The binder covers a mixed surface on a PrcB family protease complex subunit: a hydrophobic patch of methionine, phenylalanine, leucine and isoleucine, bordered by polar strand and loop residues and a helical arginine. All structures and changes in binding described here are computed, not measured.

Target sequence: MIDPAAEQLTFRTLLHSQMAFAVEAGLFVIRGEDEWLSTWEGWRGSRQSAPAVDWAGELVVALALGSRPASGYQVTIEQLAVRDRRLYVNAWEEENGGTGLDIITHPVHAVAVPRRDFAGEPHLVKRVTVWTDED

Starting minibinder sequence: SRRLREVLDLLADVYQQSPGEHVPAGMVLMILSDREFDEIIRLFAKYKGWSEEEVRRLFREAKRAYEEYLRRQ

In silico complex, binder last:
């Protein structure tokens, strides 16, 4: 649970999709254009459509689940905050309960965040929700 | 069908977030039979308000892009 005294960060979505080739699971912090373009190319198969980031005032935080065996999995960053130079991330994962398309997916949520001074390993709390396809 | 609705939703999501991004769309399209490919073209064209010919061209380009991506692996 994020400390209520932490500075909450606004953020804007750069990619929120299960259709990325983000095979390495993890929480990533990207601070520069070269790393961003390389990461985007790995996710999308080319760097042509990479969203612009203002690196003077922003950095990227991305949460990747790695491979899932079907469609219908998604990951969402809900909250980002900083306290004592440490990044805190609350996120949640949706799971399809076994009813998605039989296609390997790689859910990722990448966001641009105002730069803050933080170091050390980010603290991640991730909840999991299982969806059924009832409609 | 439910399968094609899910395919349509995936394709809409890919193109909404990255309009020039063919490789992820190509991956989705490659799972479809020829009949399903024809049907998803009709559905996507209706969804976007585009001609079926325009959508067919787009989706063939996407499949080609995914095939090229696979060759680079």
């Amino acid at each position: 649970m994020i400390d209520p005294a932490a500075e909450q960060l606004t953020f804007r979505t750069l990619l929120h999709s299960q259709m990325a080739f983000a095979v390495e699971a993890g929480l990533f912090v990207i601070r520069g254009e070269d790393e961003w373009l390389s990461t985007w190319e790995g996710w999308r198969g080319s760097r042509q459509s990479a969203p612009a980031v203002d690196w003077a005032g922003e950095l990227v935080v991305a949460l990747a689940l790695g491979s899932r065996p079907a469609s219908g999995y998604q990951v969402t960053i809900e909250q980002l905050a900083v306290r004592d130079r440490r990044l805190y991330v609350n996120a949640w994962e949706e799971e399809n309960g076994g009813t998605g398309l039989d296609i390997i997916t790689h859910p990722v949520h990448a966001v641009a965040v105002p730069r803050r001074d933080f170091a050390g390993e980010p603290h991640l709390v991730k909840r999991v929700t299982v969806w059924t396809d009832e409609d | 069908s439910r399968r094609l609705r899910e395919v349509l939703d995936l394709l809409a999501d890919v193109y909404q977030q990255s309009p020039g991004e063919h490789v992820p769309a190509g991956m989705v399209l490659m799972i479809l039979s020829d009949r399903e490919f024809d049907e998803i073209i009709r559905l996507f064209a209706k969804y976007k308000g585009w001609s079926e010919e325009e959508v067919r061209r787009l989706f063939r380009e996407a499949k080609r892009a995914y095939e090229e991506y696979l060759r680079r692996q």

Each mutant is built on and compared with the reference, meaning the best design so far, which at first is the starting minibinder.

What happens to binding in the R3A/I31V mutant? It is predicted to go down, so the reference stays. Binder Arg3, in helix 1, rests on target Leu101, and binder Ile31, in helix 2, on target Ile103. With both shortened, the binder cannot be placed reliably. Lost hydrophobic contact is a plausible cause, though this mutant cannot separate the substitutions.

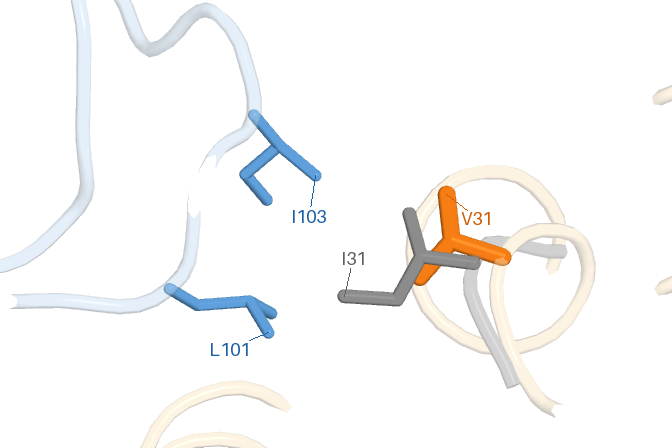
Binder I31V beside target Leu101 and Ile103, with the old side chain gray, the new one orange and target residues blue. Dashes in these pictures mark polar contacts in a single prediction; some don't hold up in repeat predictions, and the text doesn't count them.

Is binding lower or higher after V23P? Neither; the prediction is essentially unchanged, and valine stays. Proline in helix 2 meets target Phe21 and Gly45 as valine does, and binder Pro24 picks up Phe21 without evident benefit.

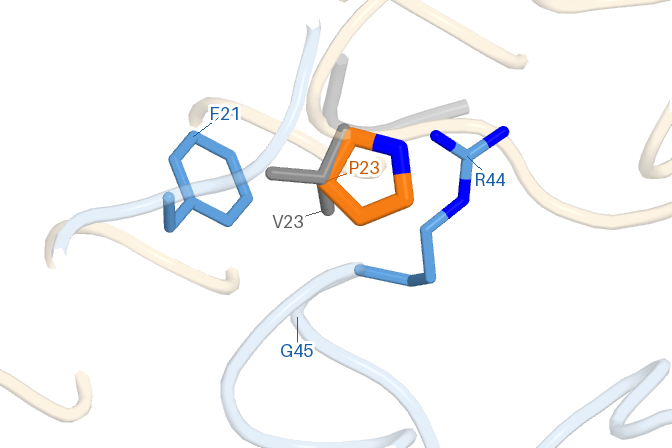
Binder V23P with target Phe21, Arg44 and Gly45.

Were the binder to carry I31L, how would it fare? It is expected to match the reference, which is retained. Both side chains lie against target Ile103, suggesting that this spot accepts different branching at the same size.

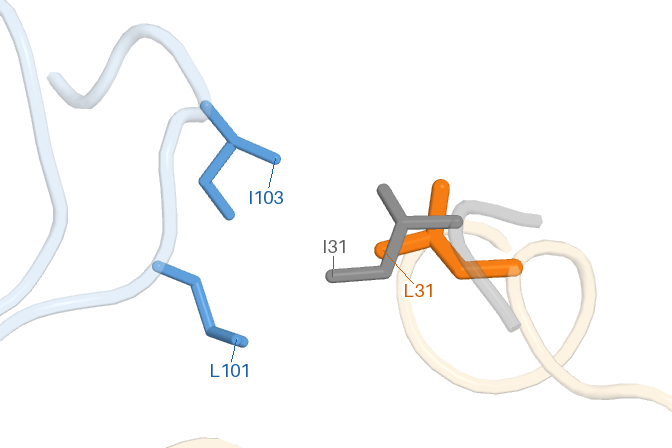
Binder I31L with target Leu101 and Ile103.

What is the net effect of R2F? None is predicted, so arginine remains. Its salt bridge from helix 1 to target Asp133 disappears, and phenylalanine finds no lasting partner. Elsewhere, binder Gln17 reaches target Leu15, and binder Glu21 hydrogen-bonds to target Trp40.

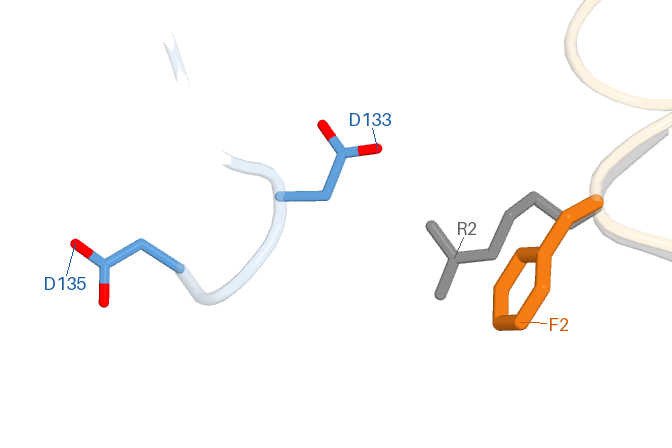
Binder R2F with target Asp133 and Asp135.

What happens to binding with Q17N? It is predicted to go up, and this mutant becomes the reference. In the binder loop after helix 1, Gln17 leans on target His16 and hydrogen-bonds to its backbone. The shorter asparagine only grazes target Leu14, while binder Asp13 settles against target Ser17. These contacts do not readily explain the gain.

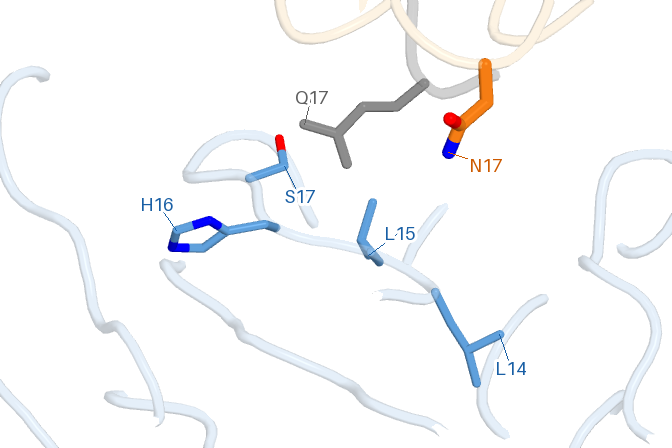
Binder Q17N with target Leu14, Leu15, His16 and Ser17.

Is binding lower or higher after M27K? Higher, as modelled, and lysine is carried forward. Like methionine, it reaches from helix 2 across target Met19, Phe21 and Ile103, but it adds a hydrogen bond to the backbone of target Ile104. Its hydrocarbon stem probably preserves the hydrophobic fit while its amino group serves a backbone carbonyl.

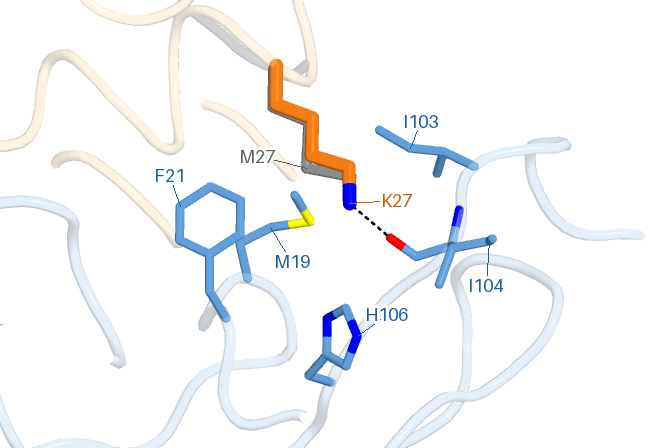
Binder M27K with target Met19, Phe21, Ile103 and Ile104.

How would a binder carrying E21Y/K27E fare? Worse than the reference, by prediction, so neither helix 2 substitution is kept. Binder Glu21 forms a salt bridge with target Arg44 and a hydrogen bond with Ser49. Tyrosine gives up the bridge but lies against target Trp40, Arg44 and Ser49, hydrogen-bonding to Trp40 and the Gln48 and Ser49 backbone. Binder Glu27 keeps only target Ile103, losing Met19, Phe21 and the Ile104 bond, and other contacts around target Arg44 and Gly45 lapse. A carboxylate cannot donate lysine's hydrogen bond, which may matter, but either substitution could be responsible.

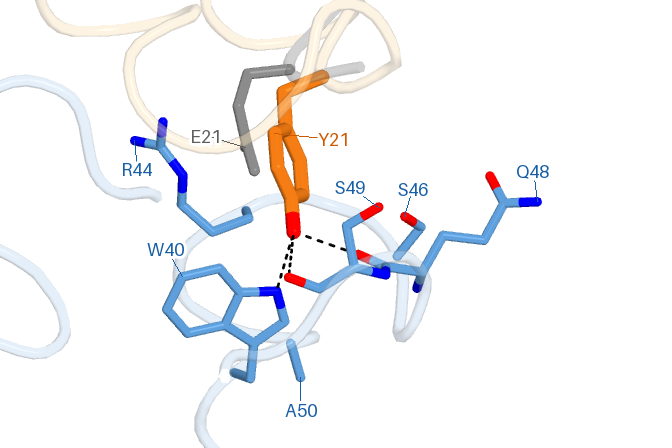
Binder E21Y with target Trp40, Arg44, Gln48 and Ser49.

What is the net effect of L10G? A large predicted loss, and leucine stays. Binder Leu10 sits against target Gln18 and Met19, whereas the glycine mutant has no dependable binding position. Glycine probably leaves a gap in the interface and may also loosen helix 1.

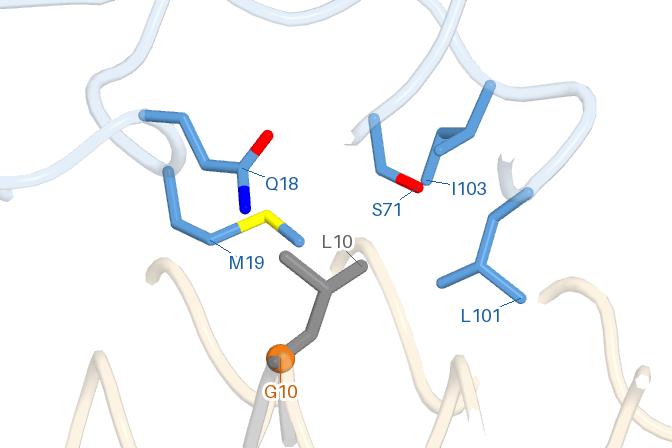
Binder L10G with target Gln18, Met19, Ser71 and Leu101.

What happens to binding in R2H/D13Y/P24A? Computed binding falls sharply, and the mutant is dropped. In the reference, binder Arg2 pairs with target Asp133, binder Asp13 hydrogen-bonds to target Ser17, and binder Pro24 touches target Phe21 and Arg44. The mutant yields no trustworthy complex. Crowding by tyrosine or loss of the proline's contacts could contribute, but neither is tested alone.

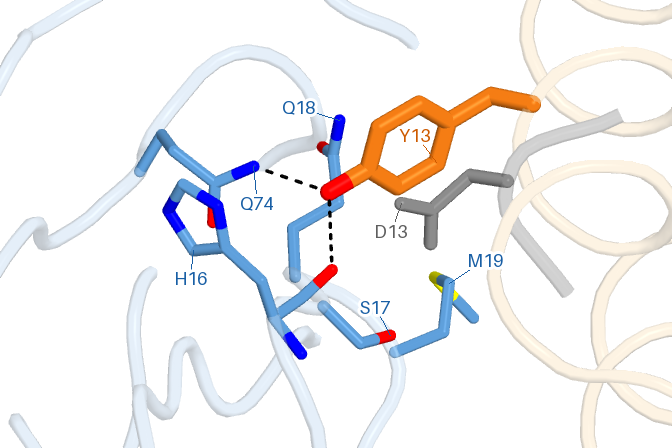
Binder D13Y with target His16, Ser17, Gln18 and Gln74.

Is binding lower or higher after I31V alone? It is predicted to be lower, so isoleucine remains. Both residues touch target Leu101 and Ile103, and binder Asn17 even gains contacts with target Leu15 and His16. Since leucine is tolerated here, the smaller valine may simply fill the space less well.

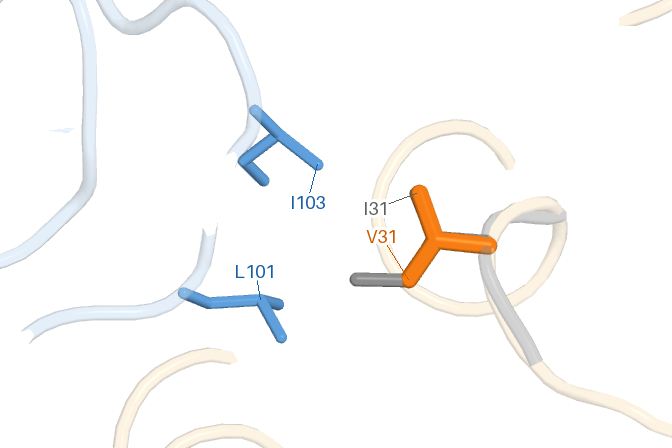
Binder I31V with target Leu101 and Ile103.

Were the binder to carry V28Y, how would it fare? Far worse than the reference in the prediction, so valine is kept. Binder Val28, in helix 2, nestles against target Met19; with tyrosine, no convincing arrangement emerges. The large ring and its hydroxyl probably do not fit this hydrophobic spot.

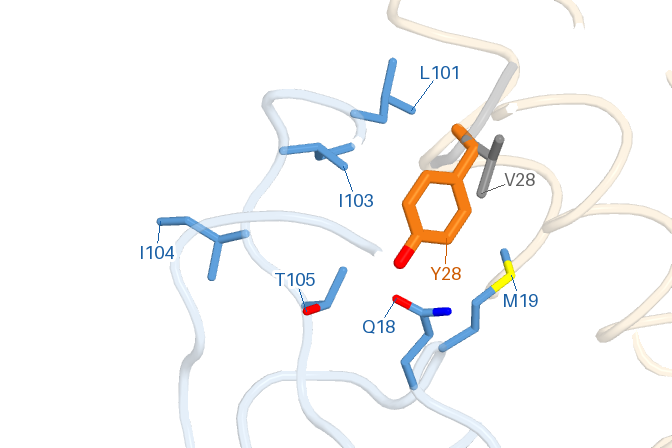
Binder V28Y with target Gln18, Met19, Leu101 and Ile103.

What is the net effect of E6Q/Q16K/S18N? A computed gain, giving a new reference. In helix 1, binder Gln6 keeps glutamate's contact with target Leu101, adds Gly100 and hydrogen-bonds to the Thr99 backbone. Binder Lys16, replacing a glutamine with no stable partner, lies along target His16 and bonds to its backbone. Binder loop position 18 only brushes target Ser49, before and after. Binder Asp13 and Asn17 also gain hydrogen bonds, to target Gln74 and the His16 backbone respectively. Pairing with exposed backbone plausibly helps, though no single substitution can be credited.

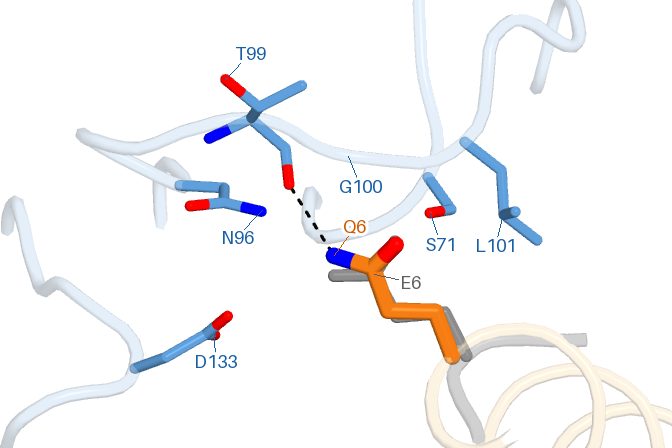
Binder E6Q with target Thr99, Gly100 and Leu101.

What happens to binding with E21A? It is expected to stay put, and glutamate remains. Alanine loses the salt bridge to target Arg44, which it scarcely reaches, and the hydrogen bond to Ser49. Binder Asn18 gains contact with target Trp40 and a bond to Arg44, perhaps compensating.

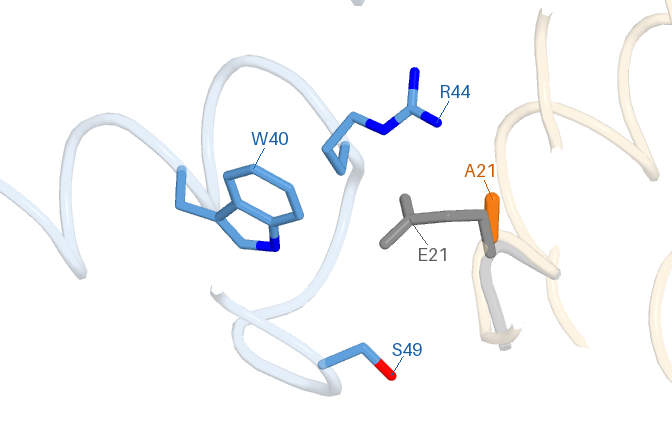
Binder E21A with target Trp40, Arg44 and Ser49.

Is binding lower or higher after R2H? Neither, as modelled, and the reference stands. Here binder Arg2 hydrogen-bonds to the backbone of target Thr99, which histidine merely skims, so that bond seems to contribute little.

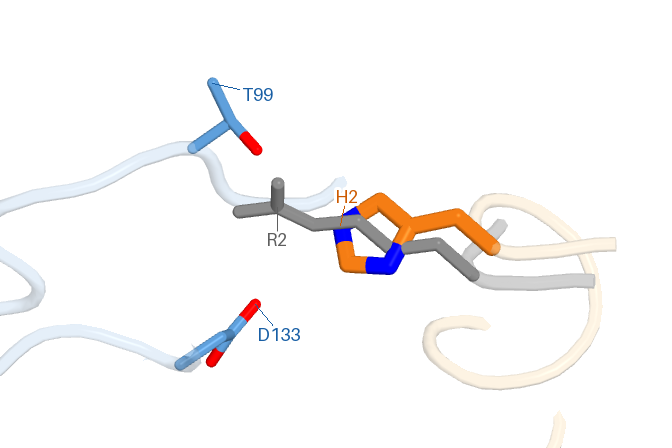
Binder R2H with target Thr99 and Asp133.

How would a binder carrying P19G/G20D fare? It is predicted to beat the reference, and both loop substitutions are adopted. Binder Pro19 has no regular partner, and Gly20 hardly meets target Ser49. Now the Gly19 backbone hydrogen-bonds to target Arg44, while binder Asp20 tucks against the target loop from Ser46 to Ser49. It bonds to target Trp40, Ser46 and Ser49 and to the backbone of Gln48, Ser49 and Ala50. Binder Glu21 loses its bridge to target Arg44, and binder Val14 its backbone bond there. A carboxylate suits this cluster of hydrogen-bond donors, and glycine may let the loop turn toward it, but their contributions are not separated.

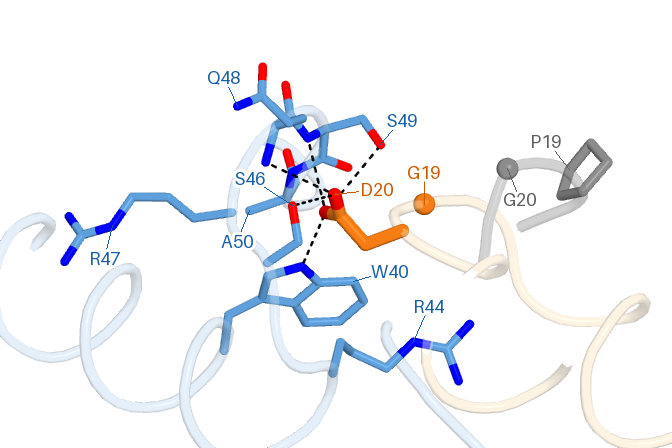
Binder P19G/G20D with target Trp40, Arg44 and Ser46 through Ala50, the old binder overlaid on the new pose.

What is the net effect of R2K? No change is predicted, and arginine stays. Both positive side chains form a salt bridge with target Asp133, although the phenylalanine and histidine mutants suggest that little depends on it.

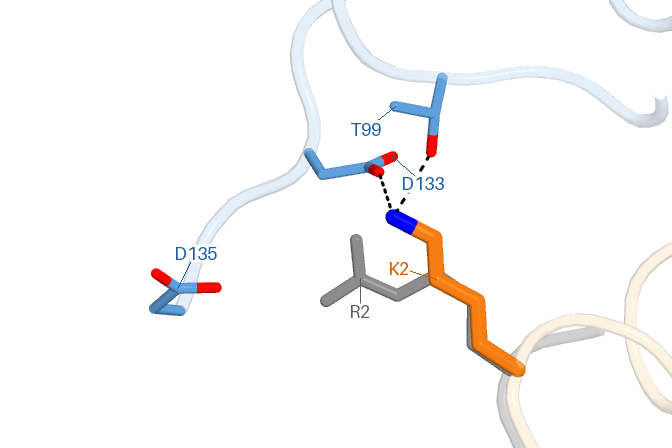
Binder R2K with target Thr99, Asp133 and Asp135.

The best design overall carries E6Q/Q16K/Q17N/S18N/P19G/G20D/M27K. It is predicted to bind far better than the starting minibinder, and its modelled interface is confident.

Final sequence: SRRLRQVLDLLADVYKNNGDEHVPAGKVLMILSDREFDEIIRLFAKYKGWSEEEVRRLFREAKRAYEEYLRRQ

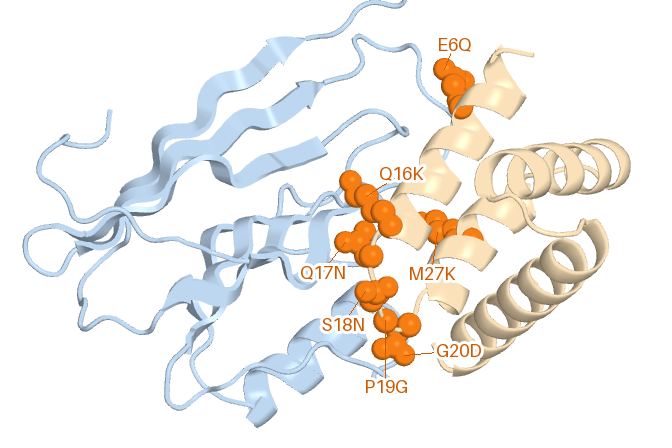
The whole final complex, with the target pale blue, the binder pale orange and side chains that differ from the start as orange spheres.

Against this target, the predictions favor a closely fitted hydrophobic center: binder Leu10 and a compact Val28 against target Met19, and isoleucine or leucine at binder position 31 beside target Leu101 and Ile103. Binder Val23, Pro24, Tyr66 and Tyr69 cover target Phe21, while lysine at binder position 27 offers both a hydrophobic stem and a donor for the target backbone.

Around that center, they favor polar partners: binder Gln6 near target Thr99, binder Asp13 at target Ser17, binder Lys16 and Asn17 along target His16, and the binder's Gly19 and Asp20 together facing target Trp40, Arg44 and the following loop. The salt bridges from binder positions 2 and 21 appear dispensable. The predictions disfavor glycine at binder position 10, tyrosine at 28 and valine at 31, along with the combinations R3A/I31V, E21Y/K27E and R2H/D13Y/P24A.